Substitution trials on a nanobody modelled against a TF-B3 domain-containing protein from Salix

Target, TF-B3 domain-containing protein (Salix): MEVFNKELKPTDIHHRFSVPSRSLQYIDFAGEFSVDLRVQDSSGELRLIRCRKRHGDYAKPELSKGWRKYVADYELRVGDRVVLLAEEDRRLGSQYRIEAMRTINLFGHEVWGGLPRAN
Binder, starting nanobody: QVQLVESGGGLVQAGGSLRLSCAASGSISRALAYGWYRQAPGKQRELVAAIISNGITMYADSVKGRFTISRDNAKNTVYLQMNSLKPGDTAVYYCNLLGPSRYYDRDYWGQGTQVTVSS

Computed backbone of the complex, before any changes:
């Protein structure tokens, strides 16, 4: 199940990742304003990435704790694309996978390739 | 740094086949893409085949259907299978990384491997 598929903006790189509002239907906050998502990246590393929503009128949720380390580990740039996928396991609850992609121009065509971990 | 060494060239009759190898001194899994290039005397070096980190392959129109690029991460080797060779395929063949990578020297090219196709 695809939770989001988003092209990174400058603020996503330099500050916090802005989560599309429709993605909230796939994230259980259990009555709280933040939850640490269990996320496996393409190298197989399990990460905790915090998703937060704000008080009062609904505002876009965001990824905070853990996001900037992921950006650094993959050397993400503006224009890269990040996909979050949800998995359901009756024994473990919700678990996620994250993938990052970048275009390369080959023979006049832009092609998306999966980014390897940079460090 | 990754160093790339080409081999497998030779003299072959038109219609014949050759398999080129590109051996790497480091892990090839850390590049977004790999490519085979060729350069005939008096011509510019041209990309003829590419393989992307997700396994997608792309080819120049002049070699499509005849050449196949592949890789073997366990052997740190990228291959170019060349079938139905034509005299116009005569060139020095080189391999190199494509896209951003911290593991290659910018503008580094090896000695290449000569392919000569006789009529």
């Amino acid at each position: 199940m695809e939770v989001f598929n988003k092209e990174l903006k400058p603020t996503d790189i330099h500050h916090r990742f802005s989560v599309p509002s429709r993605s909230l239907q796939y994230i259980d906050f259990a009555g709280e304003f933040s939850v640490d998502l269990r996320v496996q990246d393409s190298s197989g590393e399990l990460r905790l990435i915090r998703c937060r929503k704000r008080h009062g009128d609904y505002a876009k949720p965001e990824l905070s704790k853990g996001w900037r380390k992921y950006v650094a580990d993959y050397e993400l740039r503006v224009g890269d694309r990040v996909v979050l996928l949800a998995e359901e396991d009756r024994r473990l609850g919700s678990q996620y996978r994250i993938e990052a992609m970048r275009t390369i121009n080959l023979f006049g065509h832009e092609v998306w390739g999966g980014l390897p971990r940079a460090n | 740094q990754v160093q790339l060494v080409e081999s497998g060239g030779g003299l072959v009759q038109a219609g014949g086949s050759l398999r080129l190898s590109c051996a790497a001194s480091g892990s090839i899994s850390r590049a977004l893409a790999y490519g085979w290039y060729r350069q005939a005397p008096g011509k510019q070096r041209e990309l003829v085949a590419a393989i992307i980190s997700n396994g997608i392959t792309m080819y120049a129109d002049s070699v499509k259907g005849r050449f196949t690029i592949s890789r073997d991460n366990a052997k740190n080797t990228v291959y170019l299978q060349m079938n139905s060779l034509k005299p116009g395929d005569t060139a020095v063949y080189y391999c190199n990384l494509l896209g951003p990578s911290r593991y290659y020297d910018r503008d580094y090219w090896g000695q290449g491997t000569q392919v000569t196709v006789s009529s």

The target belongs to the B3 family, plant domains best known for binding DNA. What is called binding here is a computer's estimate: the structures and the outcomes were all computed, and none was measured. Residues are numbered sequentially along each chain, so binder numbers may differ from standard antibody schemes. Both chains have an R102, so the owner is always stated.

The modelled site on the target combined strand residues R102, I104, L106, H109, V111, W112, G113 and G114 with loop residues E75, L76, R77, F107, L115, P116, R117 and A118. In the starting design, binder L32 in CDR1 packed on I104 and G113. In CDR2, A50, I52 and M58 covered the greasy patch around L106 and V111, with M58 also reaching F107 and H109. The side chains of S53 and N54 hydrogen-bonded to the backbone of G114 and W112, respectively. Framework residues L47 and A60 packed on F107, and P100 in CDR3 packed on R77. This was the first working design.

Trial 1 made the substitution Y103F in the binder's CDR3. Predicted binding was essentially unchanged, and the working design was kept. Y103 had made only slight contact with target A118, whereas F103 packed against it. The two side chains differ by one hydroxyl, so the small effect suggests that this group contributed little at the edge of the site.

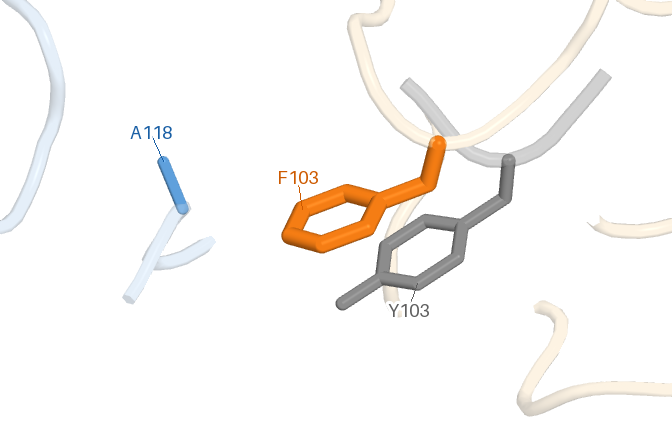
Close-up of Y103F, with the old side chain in gray, the new one in orange and target residue A118 in blue. In every panel, a dashed line is a polar contact in that particular model; the discussion ignores those that don't recur across predictions.

Trial 2 made the substitution R30Y in CDR1. The modelled interface neither improved nor deteriorated appreciably, and R30 stayed. The arginine had lightly touched target residues P116, A118 and N119; the tyrosine kept only the light contact with P116. Elsewhere, binder R102 gained a hydrogen bond to target N119. Exchanging a long charged side chain for an aromatic one with a polar end was apparently tolerated here.

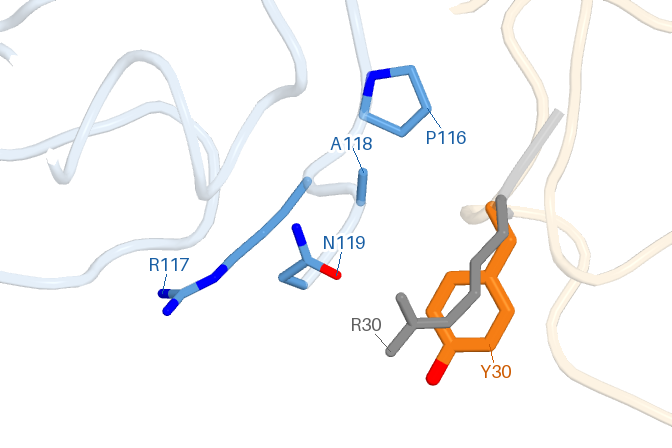
Close-up of R30Y with target residues P116, R117, A118 and N119.

Trial 3 combined four substitutions: A31G in CDR1, S53Y in CDR2, and R102K and Y103S in CDR3. Together they were predicted to bind worse, and none was carried forward. The binder shifted on the target. G31 formed a backbone-to-backbone hydrogen bond with G114, but the S53 side chain's bond to the G114 backbone was replaced by Y53 bonding to E99 and packing on M101. K102 and S103 had no lasting contact with the target. L32 moved from I104 and G113 to P116, A50 lost L106, and P100 gained packing on target R102 and I104. The much larger side chain at position 53 may have favored the shift, but the combination cannot show which substitution was responsible.

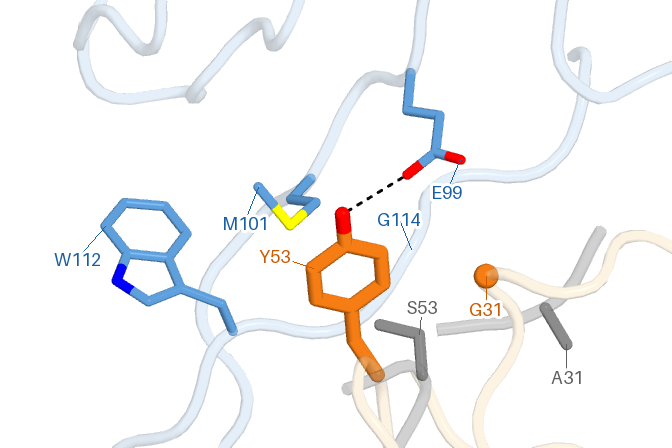
Close-up of S53Y and A31G, with the old binder laid onto the new pose and target residues E99, M101, W112 and G114 drawn.

Trial 4 made the substitution A33L in CDR1. It was predicted to bind better and became the working design. A33 had only brushed I104, while L33 packed on both I104 and L106. Neighboring L32 also gained packing on target residues R102, L115 and P116, although the hydrogen bond from N54 to the W112 backbone was lost. The likely reason for the gain is size: a larger hydrophobic side chain covered more of a hydrophobic surface.

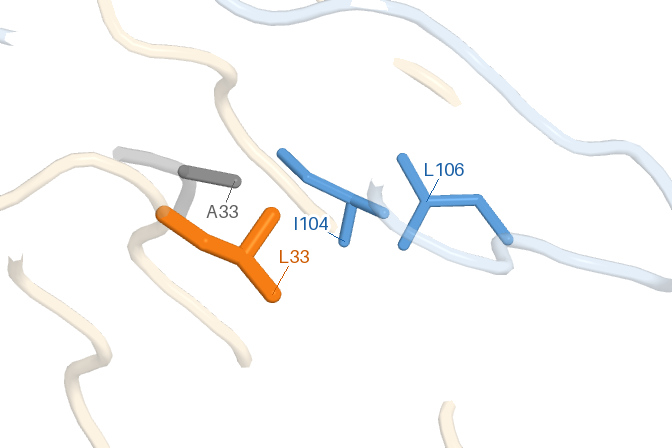
Close-up of A33L with target residues I104 and L106.

Trial 5 made the substitution Y59F in CDR2. The complex was predicted to be destabilized, and Y59 was retained. Both tyrosine and phenylalanine touched target F107 only lightly, so the direct contact hardly changed. L32 lost its packing on P116. The substitution removed a hydroxyl, but the listed contacts do not show what that group had been doing, and the cause remains unclear.

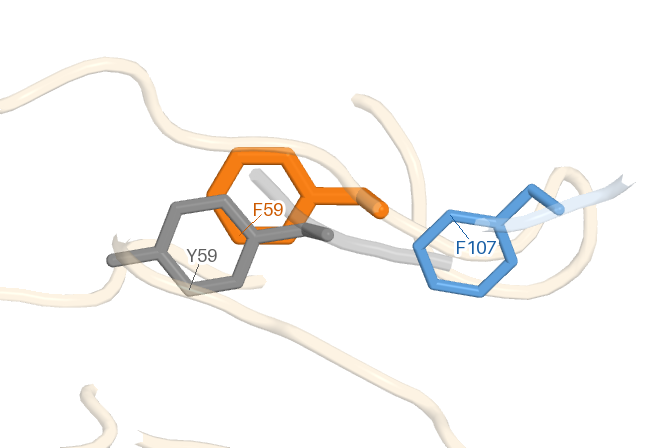
Close-up of Y59F with target residue F107.

Trial 6 made the substitution A31M in CDR1. Predicted binding stayed about level, so A31 was kept. Despite its greater length, M31 touched P116 as lightly as alanine had. Changes appeared elsewhere: the backbone of binder S101 gained hydrogen bonds to target R77 and R102, and that of binder R102 gained one to E75. Against this, L32 lost P116 and P100 lost A118. These gains and losses may have offset one another.

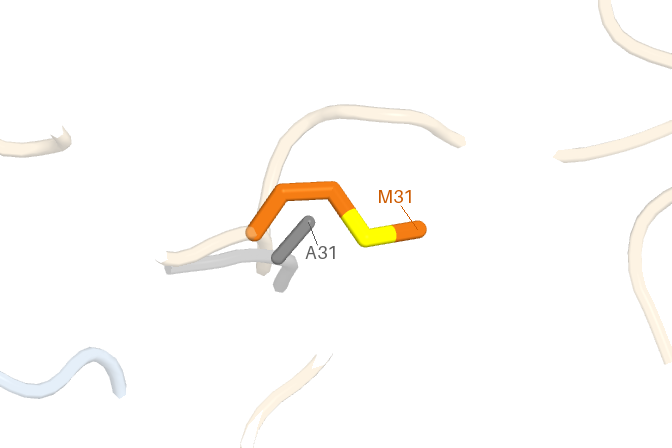
Close-up of A31M, with no target residue close enough to be drawn.

Trial 7 combined A31S and L33E in CDR1 with I52V and Y59S in CDR2. The modelled interface deteriorated greatly, and all four were set aside. E33 packed on I104 and G113 and hydrogen-bonded to the G114 backbone, but it no longer covered L106. V52 made only light contacts where I52 had packed on L106 and V111. S31 and S59 also touched the target lightly. The binder shifted, and L32 lost its packing on target R102, I104 and G113. Placing a charged side chain in a largely hydrophobic area is a plausible contributor, though the four effects cannot be separated.

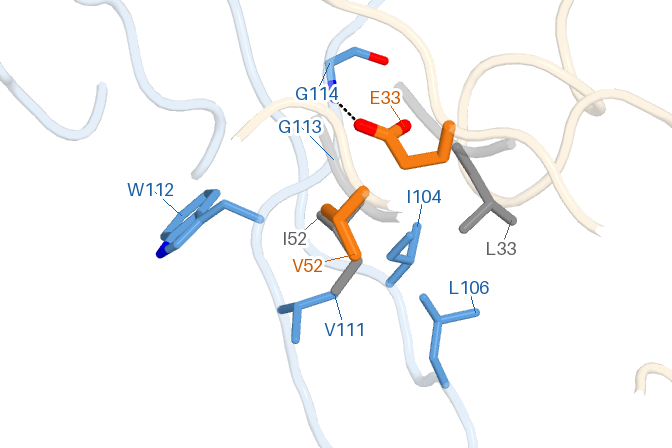
Close-up of I52V and L33E, with the old binder laid onto the new pose and target residues I104, L106, V111, W112, G113 and G114 drawn.

Trial 8 made the substitution L32V in CDR1. Predicted binding was far weaker, and L32 was kept. In the working design this leucine packed on five target residues: R102, I104, G113, L115 and P116. With valine, the model did not settle on a reliable placement of the binder, so no new contacts can be compared. Valine is also hydrophobic but smaller, which suggests that the size of the side chain mattered here as well as its greasy character.

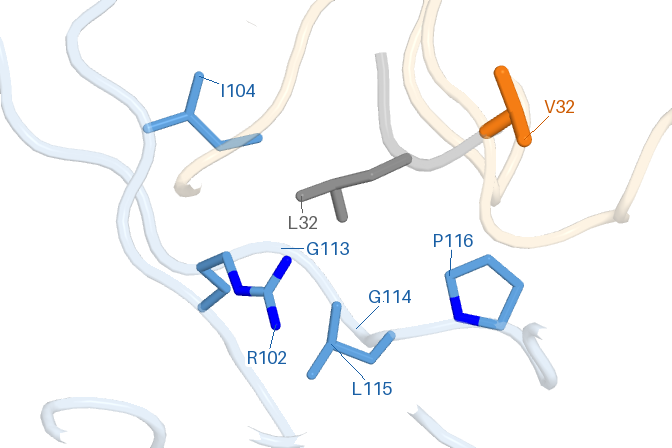
Close-up of L32V, with the variant laid onto the earlier design's pose and target residues R102, I104, G113, G114, L115 and P116 drawn.

Trial 9 made the substitution R30L in CDR1. It was predicted to bind worse, and the arginine remained. R30 had lightly touched P116, R117, A118 and N119; L30 reached only the first two. L32 also lost its packing on P116. Leucine has neither the length nor the polar end of arginine, which may explain the reduced reach.

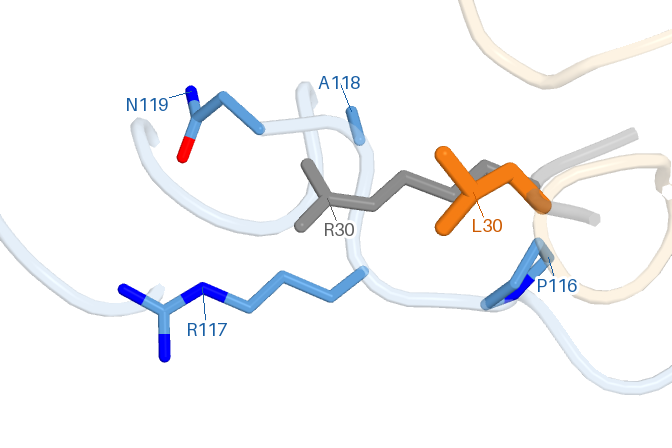
Close-up of R30L with target residues P116, R117, A118 and N119.

Trial 10 made the substitution I52L in CDR2. This weakened the predicted binding, and I52 stayed in place. The isoleucine had packed on L106 and V111, while L52 packed on I104 and V111. L32 meanwhile lost its contact with target R102. Since the two side chains are equally hydrophobic in broad terms, their different shapes are the likelier source of the change.

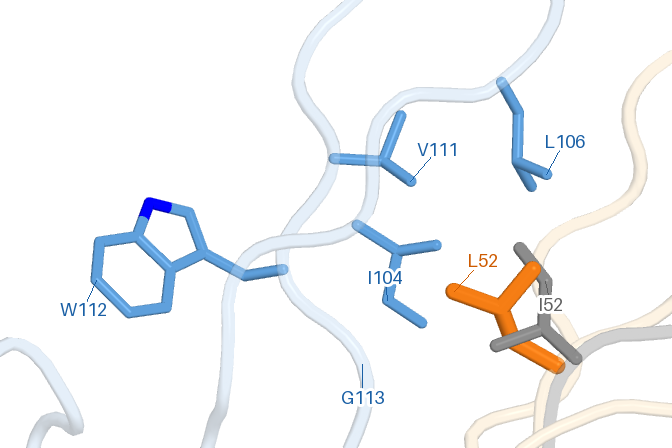
Close-up of I52L with target residues I104, L106, V111, W112 and G113.

Trial 11 returned to position 30 with R30F. The prediction was again for worse binding, and R30 was kept. F30 had no lasting contact with the target, so the light contacts of arginine with P116, R117, A118 and N119 disappeared. P100 also lost its packing on A118. Like leucine, phenylalanine lacks a polar end, whereas the tyrosine tolerated earlier, in the starting design, has one. That pattern hints at a preference for some polarity at this position.

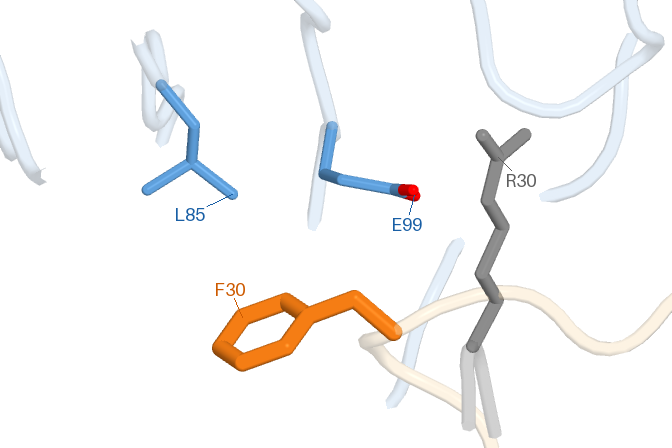
Close-up of R30F, with the old binder laid onto the new pose and target residues L85 and E99 drawn.

Trial 12 made the substitution G99K at the start of CDR3. The complex was predicted to be stabilized, and K99 entered the working design. Neither glycine nor lysine had a lasting contact with the target. Further along the loop, the backbone of S101 gained hydrogen bonds to target R77 and R102, and the backbone of binder R102 gained one to E75. L32 lost target R102 and P116, and P100 lost A118. The same backbone bonds had appeared with A31M without a predicted benefit, so the contacts do not fully explain this improvement.

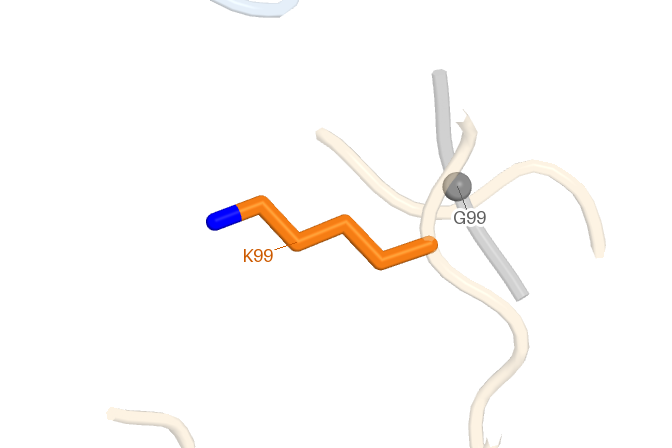
Close-up of G99K, with no target residue close enough to be drawn.

Trial 13 combined I52T in CDR2 with S101N, R102Q and Y104R in CDR3. The four together were predicted to bind better, and all were carried forward. T52 gave up the packing on L106 and V111 and packed on G113 instead. N54 regained the hydrogen bond to the W112 backbone and packed on G113, while L32 again packed on target R102. N101 kept the backbone hydrogen bonds to R77 and R102 but lost the side-chain bond to E75 that S101 had made. Q102 preserved both the backbone bond to E75 and the packing on it, and R104 touched R77 as lightly as Y104 had. The smaller threonine may have suited the closer approach of N54, but no single substitution can be given the credit.

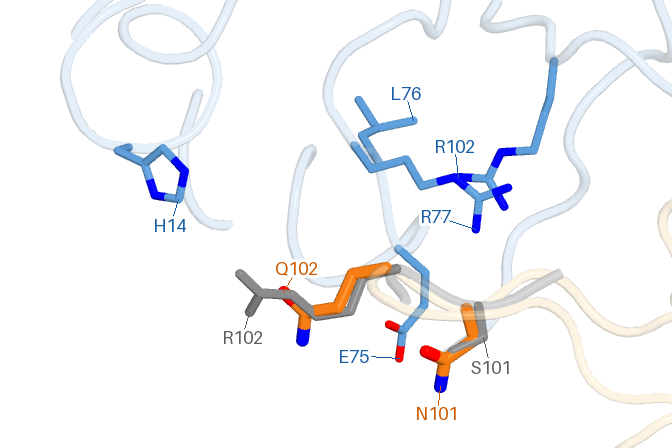
Close-up of R102Q and S101N with target residues H14, E75, L76, R77 and R102.

Trial 14 made the substitution N54S in CDR2. Predicted binding became weaker, and N54 was retained. The asparagine side chain had hydrogen-bonded to the backbone of W112 and G114 and packed on G113 and G114. S54 had no lasting contact with the target. T52 also lost G113, and M58 lost H109. Serine is polar too, but shorter, so reach is the probable difference.

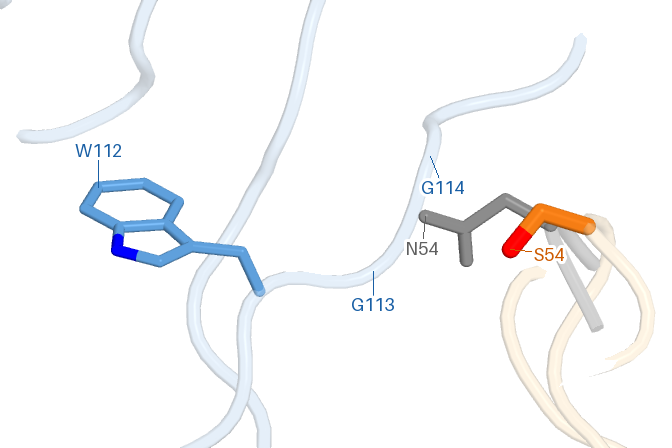
Close-up of N54S with target residues W112, G113 and G114.

Trial 15 made the substitution L32Y in CDR1. The modelled interface was far worse, and L32 stayed. Leucine had packed on target R102, I104, G113 and L115, while Y32 packed on G114 and P116. The binder shifted, costing L33 its packing on I104 and L106 and A50 its packing on L106. New contacts from S27 to S43 and from S29 to E99 did not make up for this in the prediction. The bulkier aromatic ring probably did not fit in leucine's place.

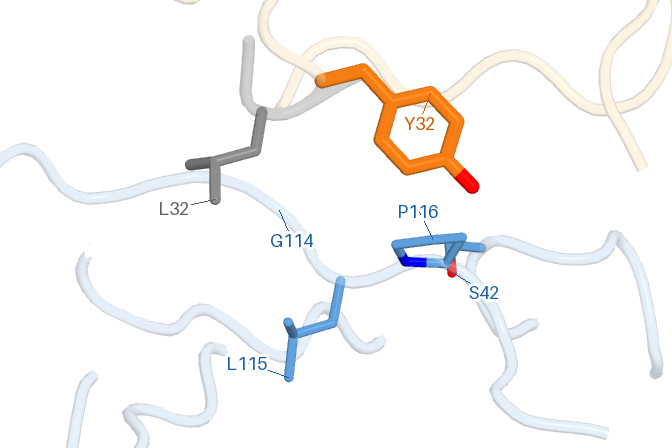
Close-up of L32Y, with the old binder laid onto the new pose and target residues S42, G114, L115 and P116 drawn.

Trial 16 made the substitution T52M in CDR2. It was predicted to destabilize the complex severely, and T52 was kept. M52 packed on L106 and V111, the same two residues that I52 had covered in the starting design. In exchange, T52's packing on G113 was lost, along with N54's packing on G113 and its hydrogen bond to the W112 backbone. L32 lost target R102 as well. The longer side chain may have crowded out the N54 contacts, so added hydrophobic packing did not bring a predicted gain.

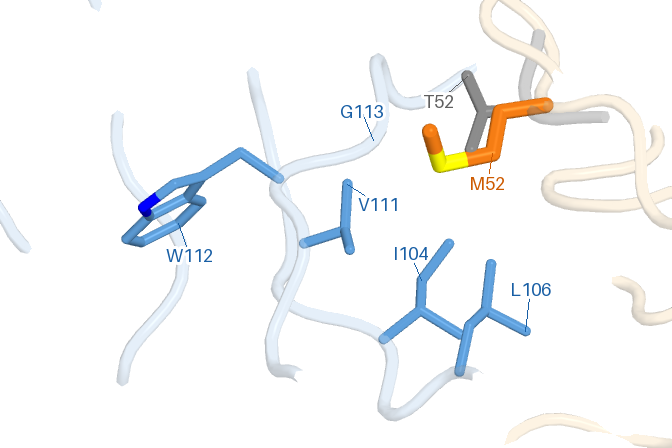
Close-up of T52M with target residues I104, L106, V111, W112 and G113.

Trial 17 made the substitution I56S in CDR2. Predicted binding fell sharply, and I56 remained. Isoleucine had packed on V111, whereas S56 had no lasting contact. R30 gained a hydrogen bond to the A118 backbone, but T52 lost G113, and N54 lost both its packing on G113 and its bond to the W112 backbone. A small polar side chain is a poor substitute for a hydrophobic one beside valine, which probably accounts for part of the loss.

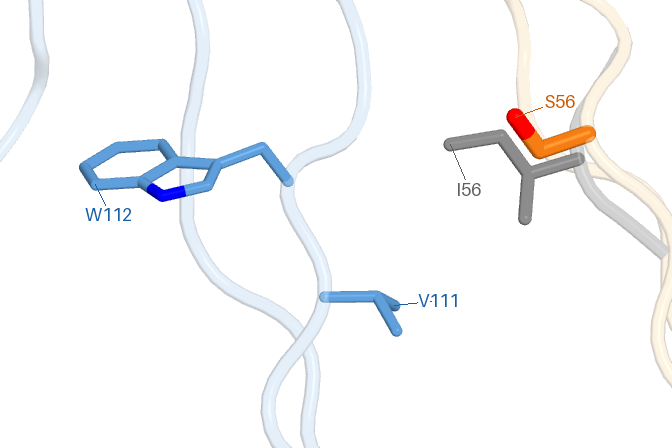
Close-up of I56S with target residues V111 and W112.

Trial 18 made the substitution L33H in CDR1. It was predicted to bind worse, and L33 was kept. H33 still packed on I104 but no longer on L106, and both L32 and T52 lost their packing on G113. Histidine is more polar than leucine, a likely disadvantage against this hydrophobic pair.

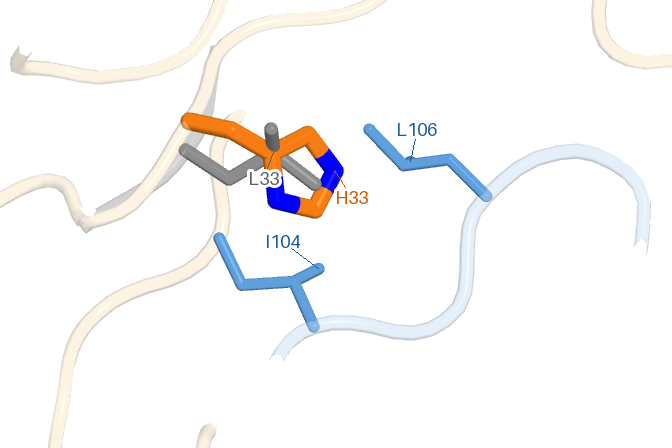
Close-up of L33H with target residues I104 and L106.

The best design overall was therefore the one that emerged from trial 13. It carried A33L, I52T, G99K, S101N, R102Q and Y104R, and was predicted to bind far better than the starting nanobody.

Best design, nanobody: QVQLVESGGGLVQAGGSLRLSCAASGSISRALLYGWYRQAPGKQRELVAAITSNGITMYADSVKGRFTISRDNAKNTVYLQMNSLKPGDTAVYYCNLLKPNQYRDRDYWGQGTQVTVSS

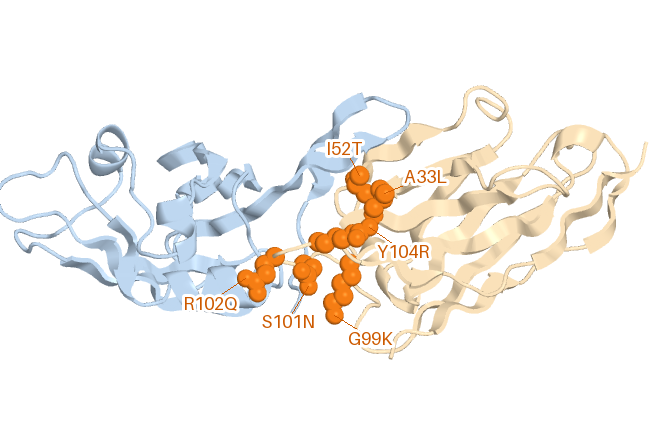
The whole final complex, with the target in pale blue, the binder in pale orange and the side chains that differ from the start shown as orange spheres.

Overall, the predictions favor a binder that covers the target's hydrophobic strands closely while bonding to the exposed backbone beside them. In CDR1, position 32 called for leucine: both the smaller valine and the larger tyrosine were predicted to be far worse. Position 33 favored leucine over alanine and histidine, as it covered I104 and L106; glutamate also fared badly, though only in a combination. Position 30 tolerated arginine or tyrosine but not leucine or phenylalanine, although tyrosine was tried in an earlier design.

In CDR2, the predictions favor asparagine at 54, long enough to bond to the backbone of W112 and G114, and a hydrophobic isoleucine at 56 against V111. Position 52 depended on its surroundings. Leucine was worse than isoleucine in the earlier design, and methionine was far worse than threonine in the later one, while threonine itself arrived with three other changes. Keeping Y59 was also favored, for reasons the contacts do not reveal.

In CDR3, the best model used the backbone of N101 and Q102 to bond to R77, R102 and E75 of the target, and D105 formed salt bridges with target R77 and R102. Lysine at 99 was favored without touching the target, so its benefit remains unexplained. The main things to avoid are a change of size at position 32, polar replacements at 33 and 56, and bulk at 52 that costs N54 its contacts.